Nanobody recognition of Msr8512 from Mesorhizobium

The target was Msr8512, a protein from Mesorhizobium; the sequence used may represent a single domain of it.

Target sequence: MTDSMLPILRQLHDADGDRARADILLRMPDAVVMTFHPVIDAACHRAGFEAGANFLAVRVSLSLAVRDGKGQPPAELAIVAEQFRIGMAEFSAGAS

The site was a largely helical surface. Its polar side chains included His37, Asp41, His45, Glu50, Asn54, Ser61 and Glu76, and its nonpolar ones included Ala57, Val58, Val60, Leu77, Val80 and Phe84. The binder was a nanobody of 124 residues.

Starting sequence: QVQLQESGGGLVQAGGSLRLSCTVSGRTGSSYIMGWFRQAAGKGREFVAAMNSLLNYTYHTDSVKGRFTISKDSAKNTMYLQMNSLKPEDTAVYYCAHIEGYAFSRRPEKYDNWGQGTQVTVSS

A model of the two together, with the target as the first chain:
């Protein structure tokens, strides 16, 4: 009955601070990201959270990239996406 | 060292179109951000649009969304800003800017290299 994608977008909109935004972004399913990335991007920019917008852009780019004959994304993009994920996770957990 | 040269500015009536070009020369890495900023008389530099050299994701400020389109021609090392439905408030000097890496910014102080600017004047 409840659409779980809507609650996570509401959580992002209502988040208090960039660490909370980072945690929410890390938890978003790929389907939500691909469907709602313009809304998510706008939320990051309204908050001044450029790191979040960059994470989103890399994640969207990874999802759209044509895979090779082994089903792998372009190697450089995969490496960058992993580095952005690690950085976002460290930021989210950082000052704990 | 990276050098940037803008071209394509000019005088145009409201509702008209212009296409700006920014040619990149010198040494660049495999990934960099190219951005367009504009500066109206008496104001600071304002973010307009940006794109990464490798990513298929572009960034536009809200006031130009739907009217301006950023694109690139990697073979010519040239970024373009197609400006449609121009308004008098779009009048400004337009600058292209460059920073290495994957992380774009709307903040002009984050960009390392700048062109000299091209004037766009939109008459009413």
């Amino acid at each position: 009955m409840t659409d779980s994608m809507l609650p996570i977008l509401r959580q992002l909109h209502d988040a208090d601070g960039d660490r909370a935004r980072a945690d929410i972004l890390l938890r978003m399913p790929d389907a939500v990201v691909m469907t709602f990335h313009p809304v998510i991007d706008a939320a990051c920019h309204r908050a001044g959270f450029e790191a979040g917008a960059n994470f989103l852009a890399v994640r969207v780019s990874l999802s759209l990239a044509v895979r090779d004959g082994k089903g792998q994304p372009p190697a450089e993009l995969a490496i960058v996406a992993e580095q952005f994920r690690i950085g976002m996770a460290e930021f989210s957990a950082g000052a704990s | 060292q990276v050098q940037l040269q803008e071209s394509g500015g000019g005088l145009v009536q409201a509702g008209g179109s212009l296409r700006l070009s920014c040619t990149v020369s010198g040494r660049t890495g495999s990934s960099y951000i190219m951005g367009w900023f504009r500066q109206a008389a008496g104001k600071g530099r304002e973010f307009v649009a940006a794109m990464n050299s490798l990513l298929n994701y572009t960034y536009h400020t809200d006031s130009v969304k739907g009217r301006f389109t950023i694109s690139k021609d990697s073979a010519k090392n040239t970024m373009y800003l197609q400006m449609n439905s121009l308004k008098p408030e779009d009048t400004a000097v337009y600058y292209c800017a460059h920073i290495e890496g994957y992380a774009f910014s709307r903040r002009p102080e984050k960009y390392d290299n700048w062109g000299q600017g091209t004037q766009v004047t939109v008459s009413s």

Residues are numbered sequentially along each chain, not by an antibody scheme. All structures and binding effects described here were predicted by computation, and none should be taken as an experimental result.

At the start, the nanobody's CDR1 loop supplied Ser30, CDR2 supplied Leu55, Tyr57 and Tyr59, and CDR3 supplied Tyr102, Phe104, Ser105 and Arg106 to the interface. Each round changed the best design so far, called the current lead, and was judged against it.

Round 1. In the A103S variant, the predicted bond with the target was about as strong as in the starting design. Ala103, in CDR3, only grazed the target's Asn54 and Phe84, and serine did the same. The added hydroxyl found no partner, and a new contact between the binder's Leu54 and the target's Glu76 brought no evident benefit. The change was not kept.

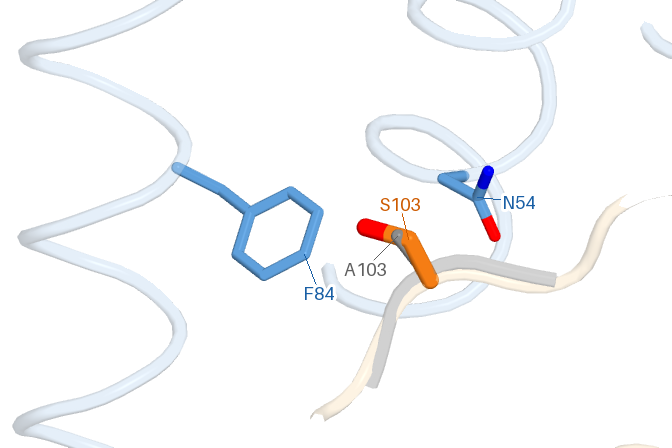
A103S beside target Asn54 and Phe84, with the old side chain in gray, the new one in orange and the target's residues in blue. These views use one predicted model apiece and draw its polar contacts as dashes; the text counts only contacts that most of the models share.

Round 2. What S30Q+Y102M+R106L did was reduce predicted binding. The binder's Ser30 and Tyr102 had both hydrogen-bonded to the target's Glu76, and the tyrosine had also rested against Val80 and Phe84. Binder Arg106 had been hydrogen-bonded to target His45 and, through the backbone, to Glu50. Methionine and leucine cannot replace such polar side-chain bonds, but the variant could not be placed reliably and no single change could be blamed. The starting design remained the current lead.

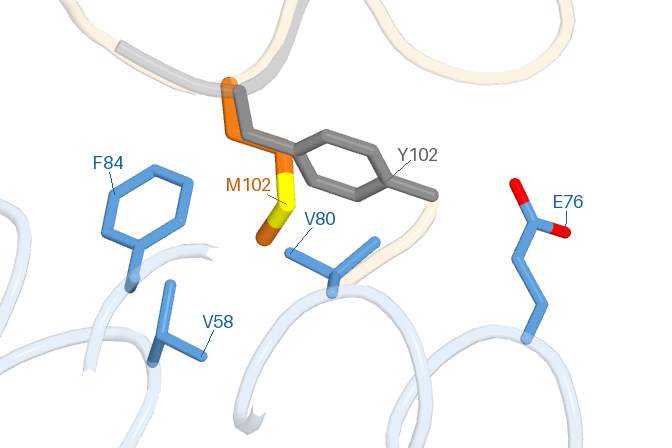
Y102M near target Val58, Glu76, Val80 and Phe84, with the variant laid onto the earlier design's pose.

Round 3. For the S105T variant, the interface was predicted to bind better. Threonine preserved the hydrogen bond that this CDR3 position made to the target's Glu50, and the binder's Asn56 gained a backbone hydrogen bond to target Ser61. A branched side chain has less freedom than serine and may have steadied the loop, although the local contacts did not explain the gain. This variant became the current lead.

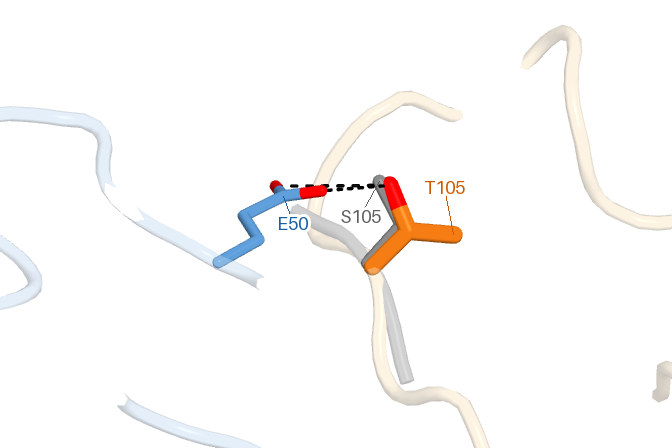
S105T next to target Glu50.

Round 4. Here Y102S lowered predicted binding. The tyrosine had done two jobs, covering the target's Val80 and Phe84 with its ring and bonding to Glu76 with its hydroxyl. The model found no dependable pose with serine, which retains a hydroxyl but probably lacked both the reach and the nonpolar surface that this patch needed. Tyr102 stayed.

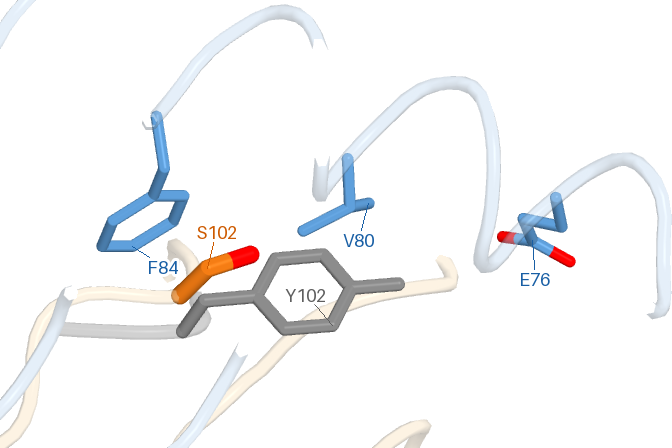
Y102S with target Glu76, Val80 and Phe84.

Round 5. With F104H present, the binder's hold on the target was predicted to loosen greatly. Phe104, in CDR3, had lain against the target's His45 and made a backbone hydrogen bond to Asn54. Histidine offers the same backbone, yet the complex had no well-defined arrangement. Its more polar ring may have been costly to remove from water at this spot. The change was discarded.

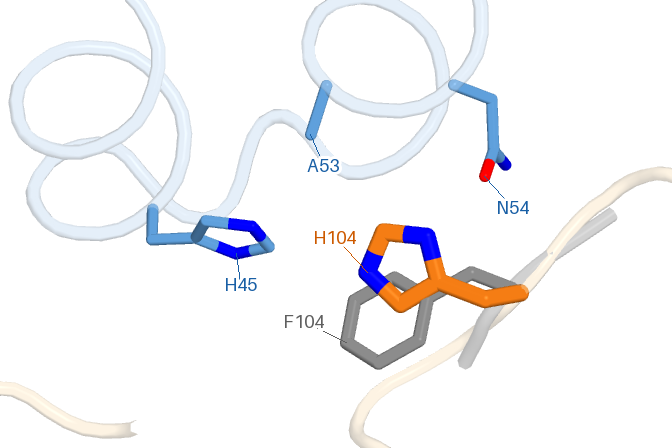
F104H among target His45, Ala53 and Asn54.

Round 6. With I99T+A103N+T105S, the modelled complex stayed about as stable as before. Binder position 99 made no lasting contact with either side chain, Asn103 merely brushed the target's Asn54 and Phe84, and the restored Ser105 still bonded to Glu50. Elsewhere, the binder's Ser30, Tyr57 and Phe104 lost contacts with target Glu76, Asp41 and His45, respectively. Why these losses and the reversal of round 3 cost nothing overall was unclear. The current lead, with Thr105, was retained.

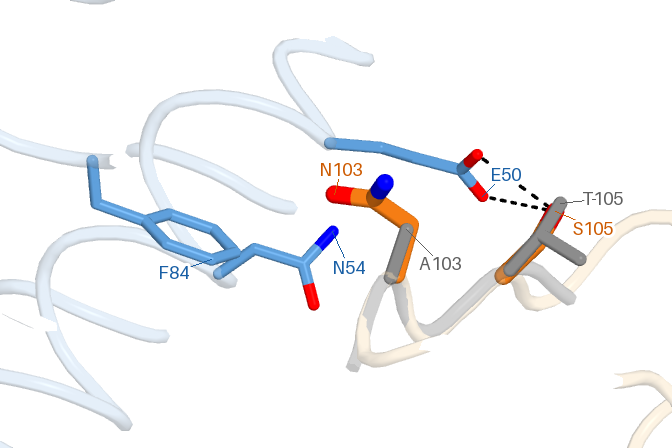
A103N and T105S with target Glu50, Asn54 and Phe84.

Round 7. In the Y57D variant, the predicted bond with the target was far weaker than in the current lead. The binder's Tyr57, in CDR2, had spread across target His37, Asp41, Ala57 and Val60. Aspartate removed that broad surface and would have brought a negative charge close to the target's Asp41. Either effect could explain why no convincing complex emerged, and the change was dropped.

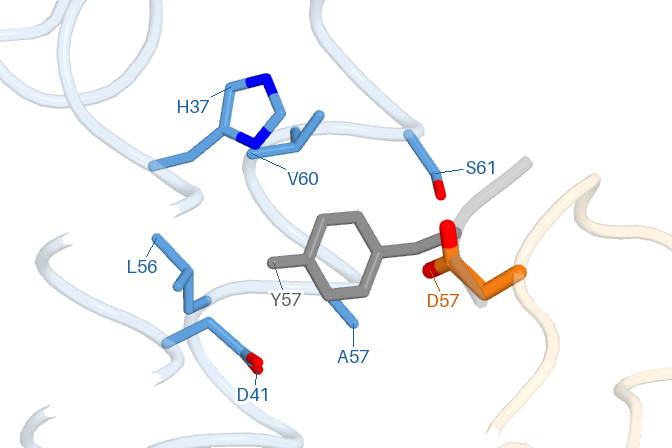
Y57D facing target His37, Asp41, Ala57 and Val60.

Round 8. What Y57I did was sharply reduce predicted binding. Isoleucine carries no charge, but it too left the binder without a trustworthy pose, so repulsion could not be the whole story at this position. A branched aliphatic group probably substituted poorly for a flat ring with a polar edge beside the target's His37 and Asp41. The tyrosine was kept.

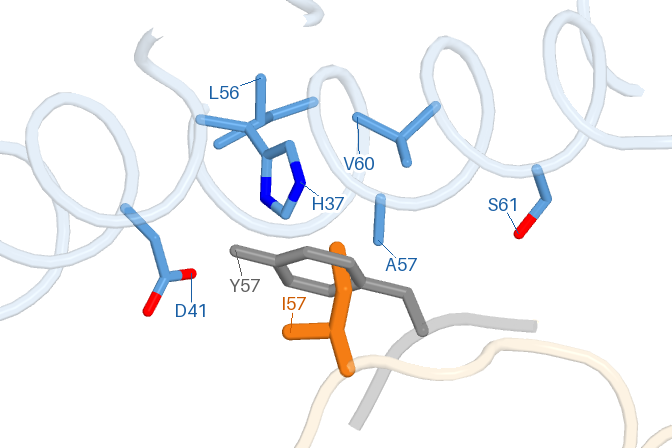
Y57I facing target His37, Asp41, Ala57 and Val60.

Round 9. For the L55F+Y59M+F104L variant, the interface was predicted to bind far worse. In the current lead, binder Leu55 had nestled against target Ala57, Val58 and Ser61, Tyr59 against His45 and Ala57, and Phe104 against His45. The variant enlarged the first side chain and removed the rings of the other two. Its placement was uncertain, and the damage could not be divided among the three changes. The set was rejected.

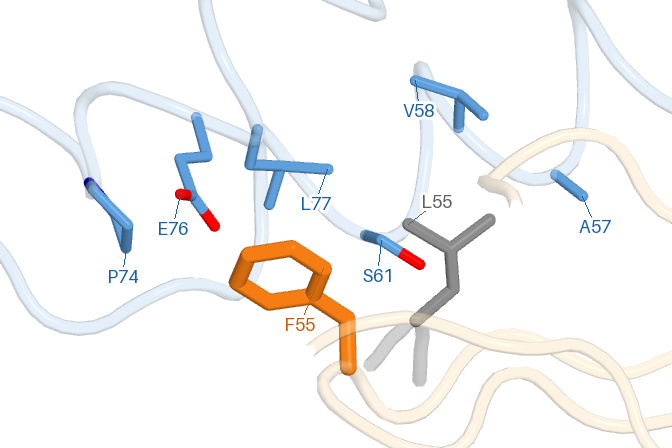
L55F near target Ala57, Val58, Ser61 and Leu77.

Round 10. Here Y57A+F104K+R106E lowered predicted binding steeply, leaving no credible pose. Alanine stripped away the ring that had met the target's His37 and Asp41, and lysine put a charge where a nonpolar ring had met His45. Glutamate reversed the charge of binder Arg106, which in the current lead formed a salt bridge with target Glu50. Each change was a plausible liability, but none was isolated and none was carried forward.

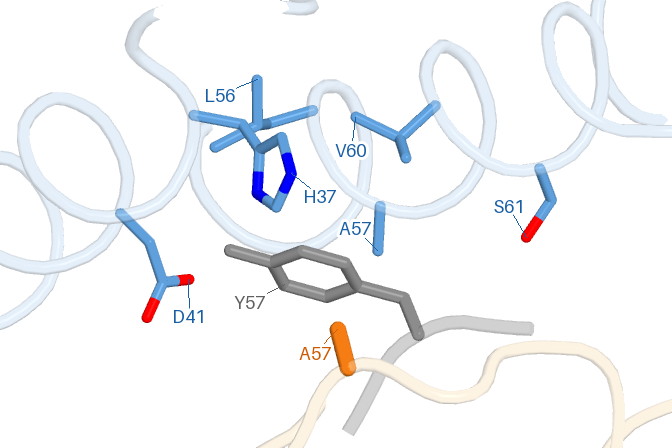
Y57A with target His37, Asp41, Ala57 and Val60.

Round 11. With N56Y present, the binder's hold on the target was predicted to loosen. The binder's Asn56, in CDR2, had engaged target Ser61 through a backbone hydrogen bond, which tyrosine could in principle also make. The variant nevertheless had no settled position on the target. Asparagine readily adopts turn conformations that larger residues disfavor, so the loop's shape may have suffered. Asn56 remained.

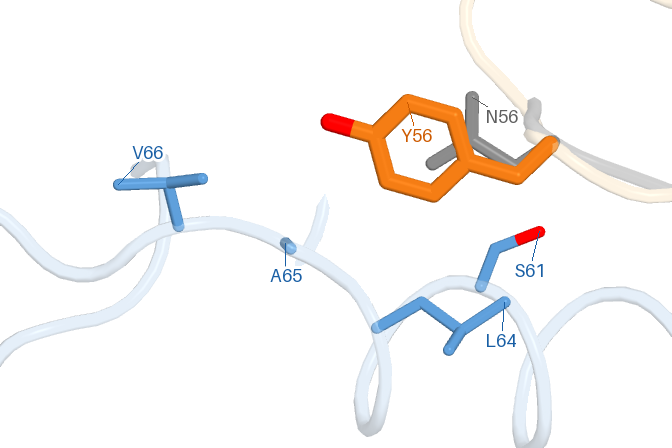
N56Y beside target Ser61, Leu64, Ala65 and Val66.

Round 12. Owing to N52R, the modelled complex strengthened. Asn52, in CDR2, had made no persistent contact. The longer arginine hydrogen-bonded to the target's Asn54 and to the backbone of Ala53, and it leaned against target Ala57. Its reach and several donor groups apparently turned an idle position into an anchor. The pose also shifted: binder Tyr59 gained a hydrogen bond to target Asp41, and Tyr102 gained contact with Val58 and Leu77. In exchange, binder Ser30 let go of Glu76, and Leu55 left Val58 and Ser61. The variant became the current lead.

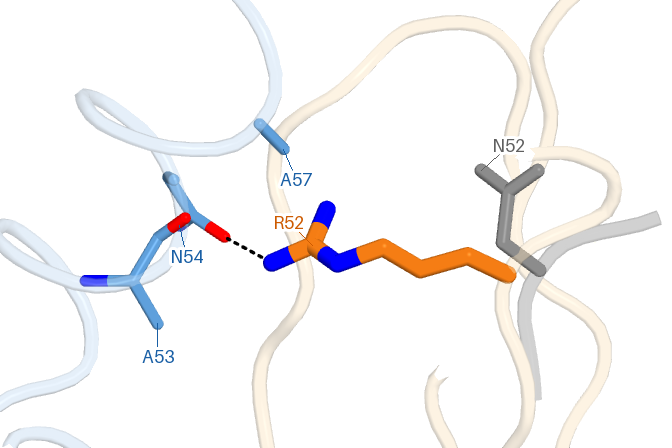
N52R with target Ala53, Asn54 and Ala57, the old binder laid onto the new pose.

Round 13. In the Y59T variant, the predicted bond with the target was much weaker than in the current lead. The binder's Tyr59 had hydrogen-bonded to target Asp41 while lying against both Asp41 and His45. No reliable complex was obtained with threonine, which was probably too short to span those residues. As in round 4, a small hydroxyl-bearing side chain could not stand in for tyrosine, and the change was set aside.

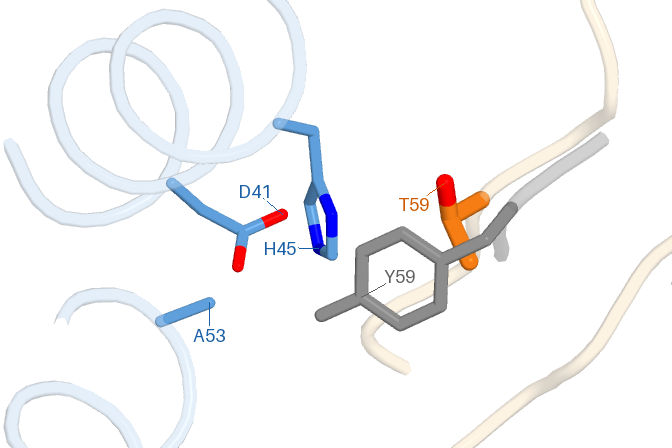
Y59T near target Asp41, His45 and Ala53.

Round 14. What F104Y did was leave predicted binding essentially as it was. In the shifted pose, the binder's Phe104 rested on target Glu50 and kept its backbone hydrogen bond to Asn54. Tyrosine reproduced both contacts, and its hydroxyl added none. A largely nonpolar ring thus seemed able to carry a polar tip here without gain or penalty. The current lead kept phenylalanine.

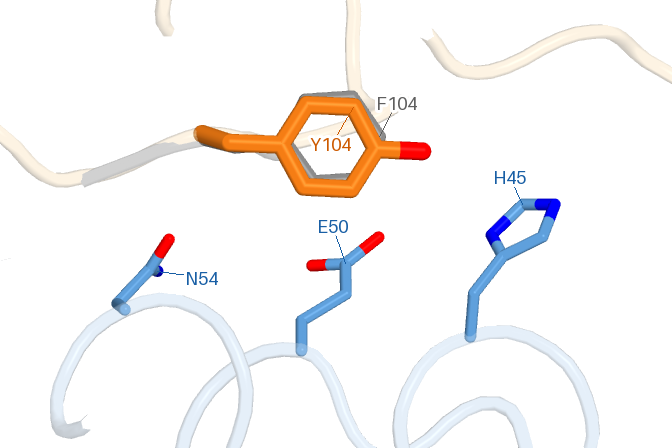
F104Y with target His45, Glu50 and Asn54.

Round 15. For the Y57H variant, the interface was predicted to bind better. Histidine kept the hydrogen bond that the tyrosine was then making to the target's His37, along with the contact with Asp41, though it no longer packed against His37. Binder Arg106 also drew against target Glu50. Unlike aspartate and isoleucine, histidine preserved a flat, hydrogen-bonding ring, and its compact size may have suited this polar corner. The contacts did not fully account for the gain. His57 was carried forward.

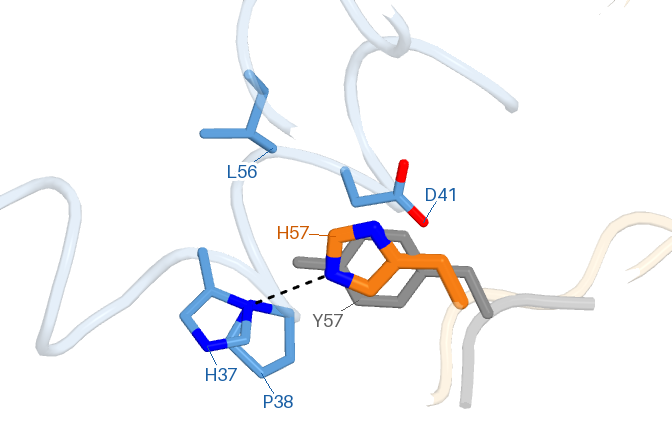
Y57H with target His37, Pro38, Asp41 and Leu56.

Round 16. Here R52Q+L54Q+R106Y lowered predicted binding by a wide margin, and the pose became indeterminate. The binder's Leu54 had scarcely met target Ser61, but both arginines had been well engaged, Arg52 with target Ala53, Asn54 and Ala57, and Arg106 in the salt bridge to Glu50. Losing them was the likelier cause, although the combination could not establish that. The current lead stood.

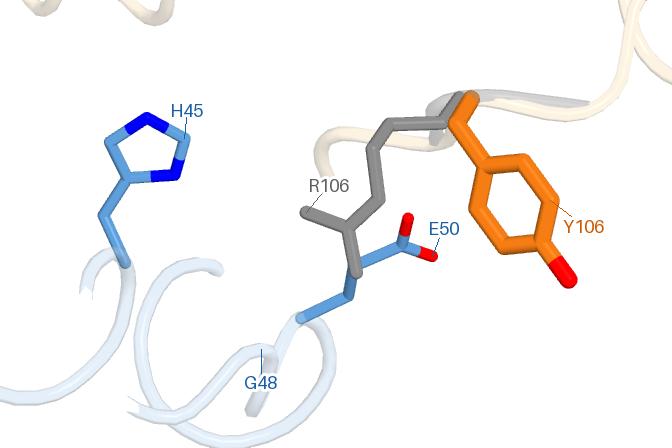
R106Y near target His45, Gly48 and Glu50, with the variant laid onto the earlier design's pose.

Round 17. With L54Y present, the binder's predicted hold on the target stayed about the same. In place of leucine's glancing contact with target Ser61, the tyrosine in CDR2 reached target Leu64. This contact lay toward the edge of the site and apparently added too little to matter. The change was not adopted in this round.

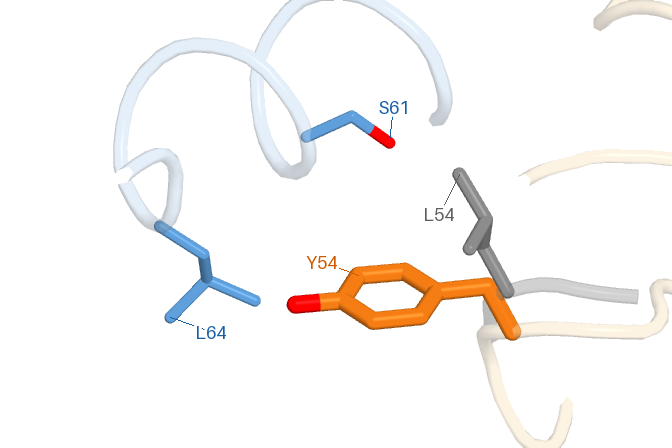
L54Y beside target Ser61 and Leu64.

Round 18. Owing to L54Y+Y102W+A103Y, the modelled complex strengthened. Binder Tyr54 now lay against target Ala57. Trp102 kept the tyrosine's contacts with target Val58, Leu77 and Val80 and extended them to Phe84. Tyr103 pressed against target Asn54 and Phe84, where alanine, serine and asparagine had made only faint contact. Binder Arg52 also closed on Asn54, while Phe104 came away from Glu50. Since L54Y alone had been neutral, fuller coverage of the nonpolar patch by the two CDR3 rings was a reasonable explanation, but neither could be credited separately. All three changes entered the current lead.

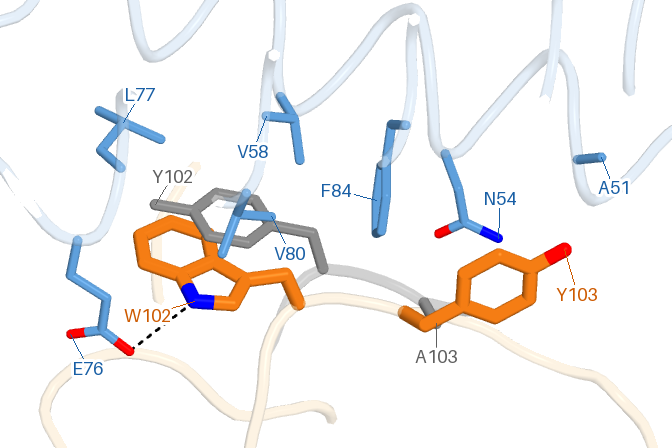
Y102W and A103Y against target Asn54, Val58, Leu77, Val80 and Phe84.

Round 19. In the F104L variant, the predicted bond with the target was stronger than in the current lead. Phe104 had been left with only its backbone hydrogen bond to target Asn54, and leucine kept that bond. Binder Tyr103 gained contact with target Glu50, and His57 with Leu56. Binder Tyr59 lost its hold on Asp41, and Arg106 lost a hydrogen bond to His45. A smaller, still nonpolar side chain may have let the neighboring Tyr103 settle. The same change had been part of the unfavorable set in round 9, but with different companions and in an earlier design. This time it was kept.

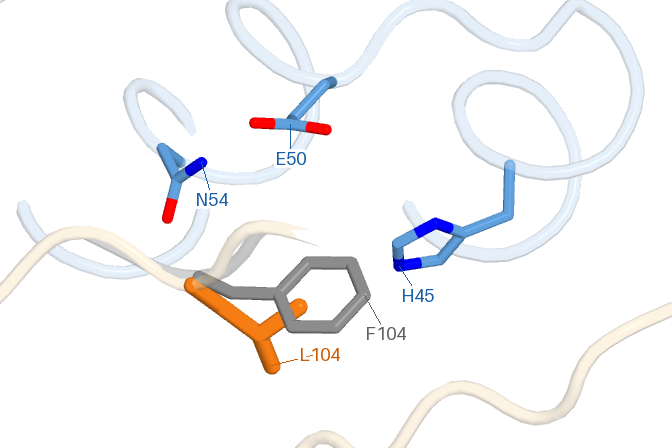
F104L with target His45, Glu50 and Asn54.

The best design overall carried N52R+L54Y+Y57H+Y102W+A103Y+F104L+S105T. It was predicted to bind far better than the starting nanobody, and its interface was modelled with confidence.

Final sequence: QVQLQESGGGLVQAGGSLRLSCTVSGRTGSSYIMGWFRQAAGKGREFVAAMRSYLNHTYHTDSVKGRFTISKDSAKNTMYLQMNSLKPEDTAVYYCAHIEGWYLTRRPEKYDNWGQGTQVTVSS

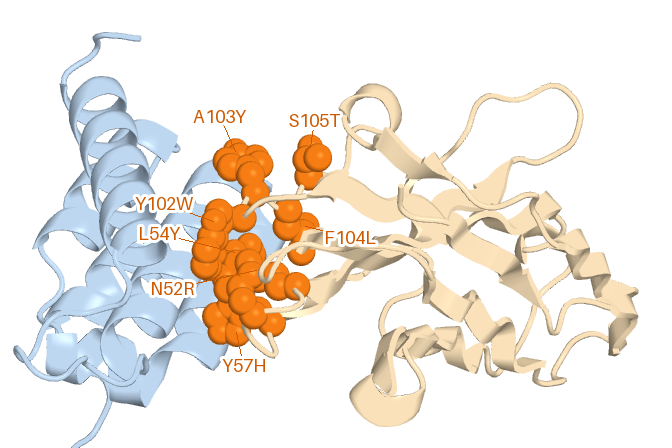
The final complex, with the target in pale blue, the binder in pale orange and the side chains that differ from the start as orange spheres.

The predictions favored a binder that covered the target's nonpolar patch with large rings and met the polar residues beside it with matched partners. In CDR3, Trp102 spanned target Val58, Leu77, Val80 and Phe84 and hydrogen-bonded to Glu76, while Tyr103 covered Glu50, Ala51, Asn54 and Phe84. Position 104 bonded to target Asn54 through its backbone and suited a mainly nonpolar side chain, with leucine preferred once those rings were in place. Target Glu50 was served by a small hydroxyl-bearing residue at 105 and a positive charge at 106.

In CDR2, the predictions favored a long hydrogen-bond donor, arginine, at 52 to reach target Asn54. They also favored a ring capable of hydrogen bonding at 57, best of all histidine, against His37 and Asp41, and a tyrosine at 59 against His45. Binder Tyr54 and Leu55 completed the cover over target Ala57, Val58, Val60 and Ser61, although position 54 appeared tolerant. The predictions disfavored shrinking the tyrosines at 59 and 102 to small polar residues, aspartate or isoleucine at 57, histidine at 104 and a bulky ring at 56. Every variant that gave up Arg52 or Arg106 also fared worse, though always alongside other changes.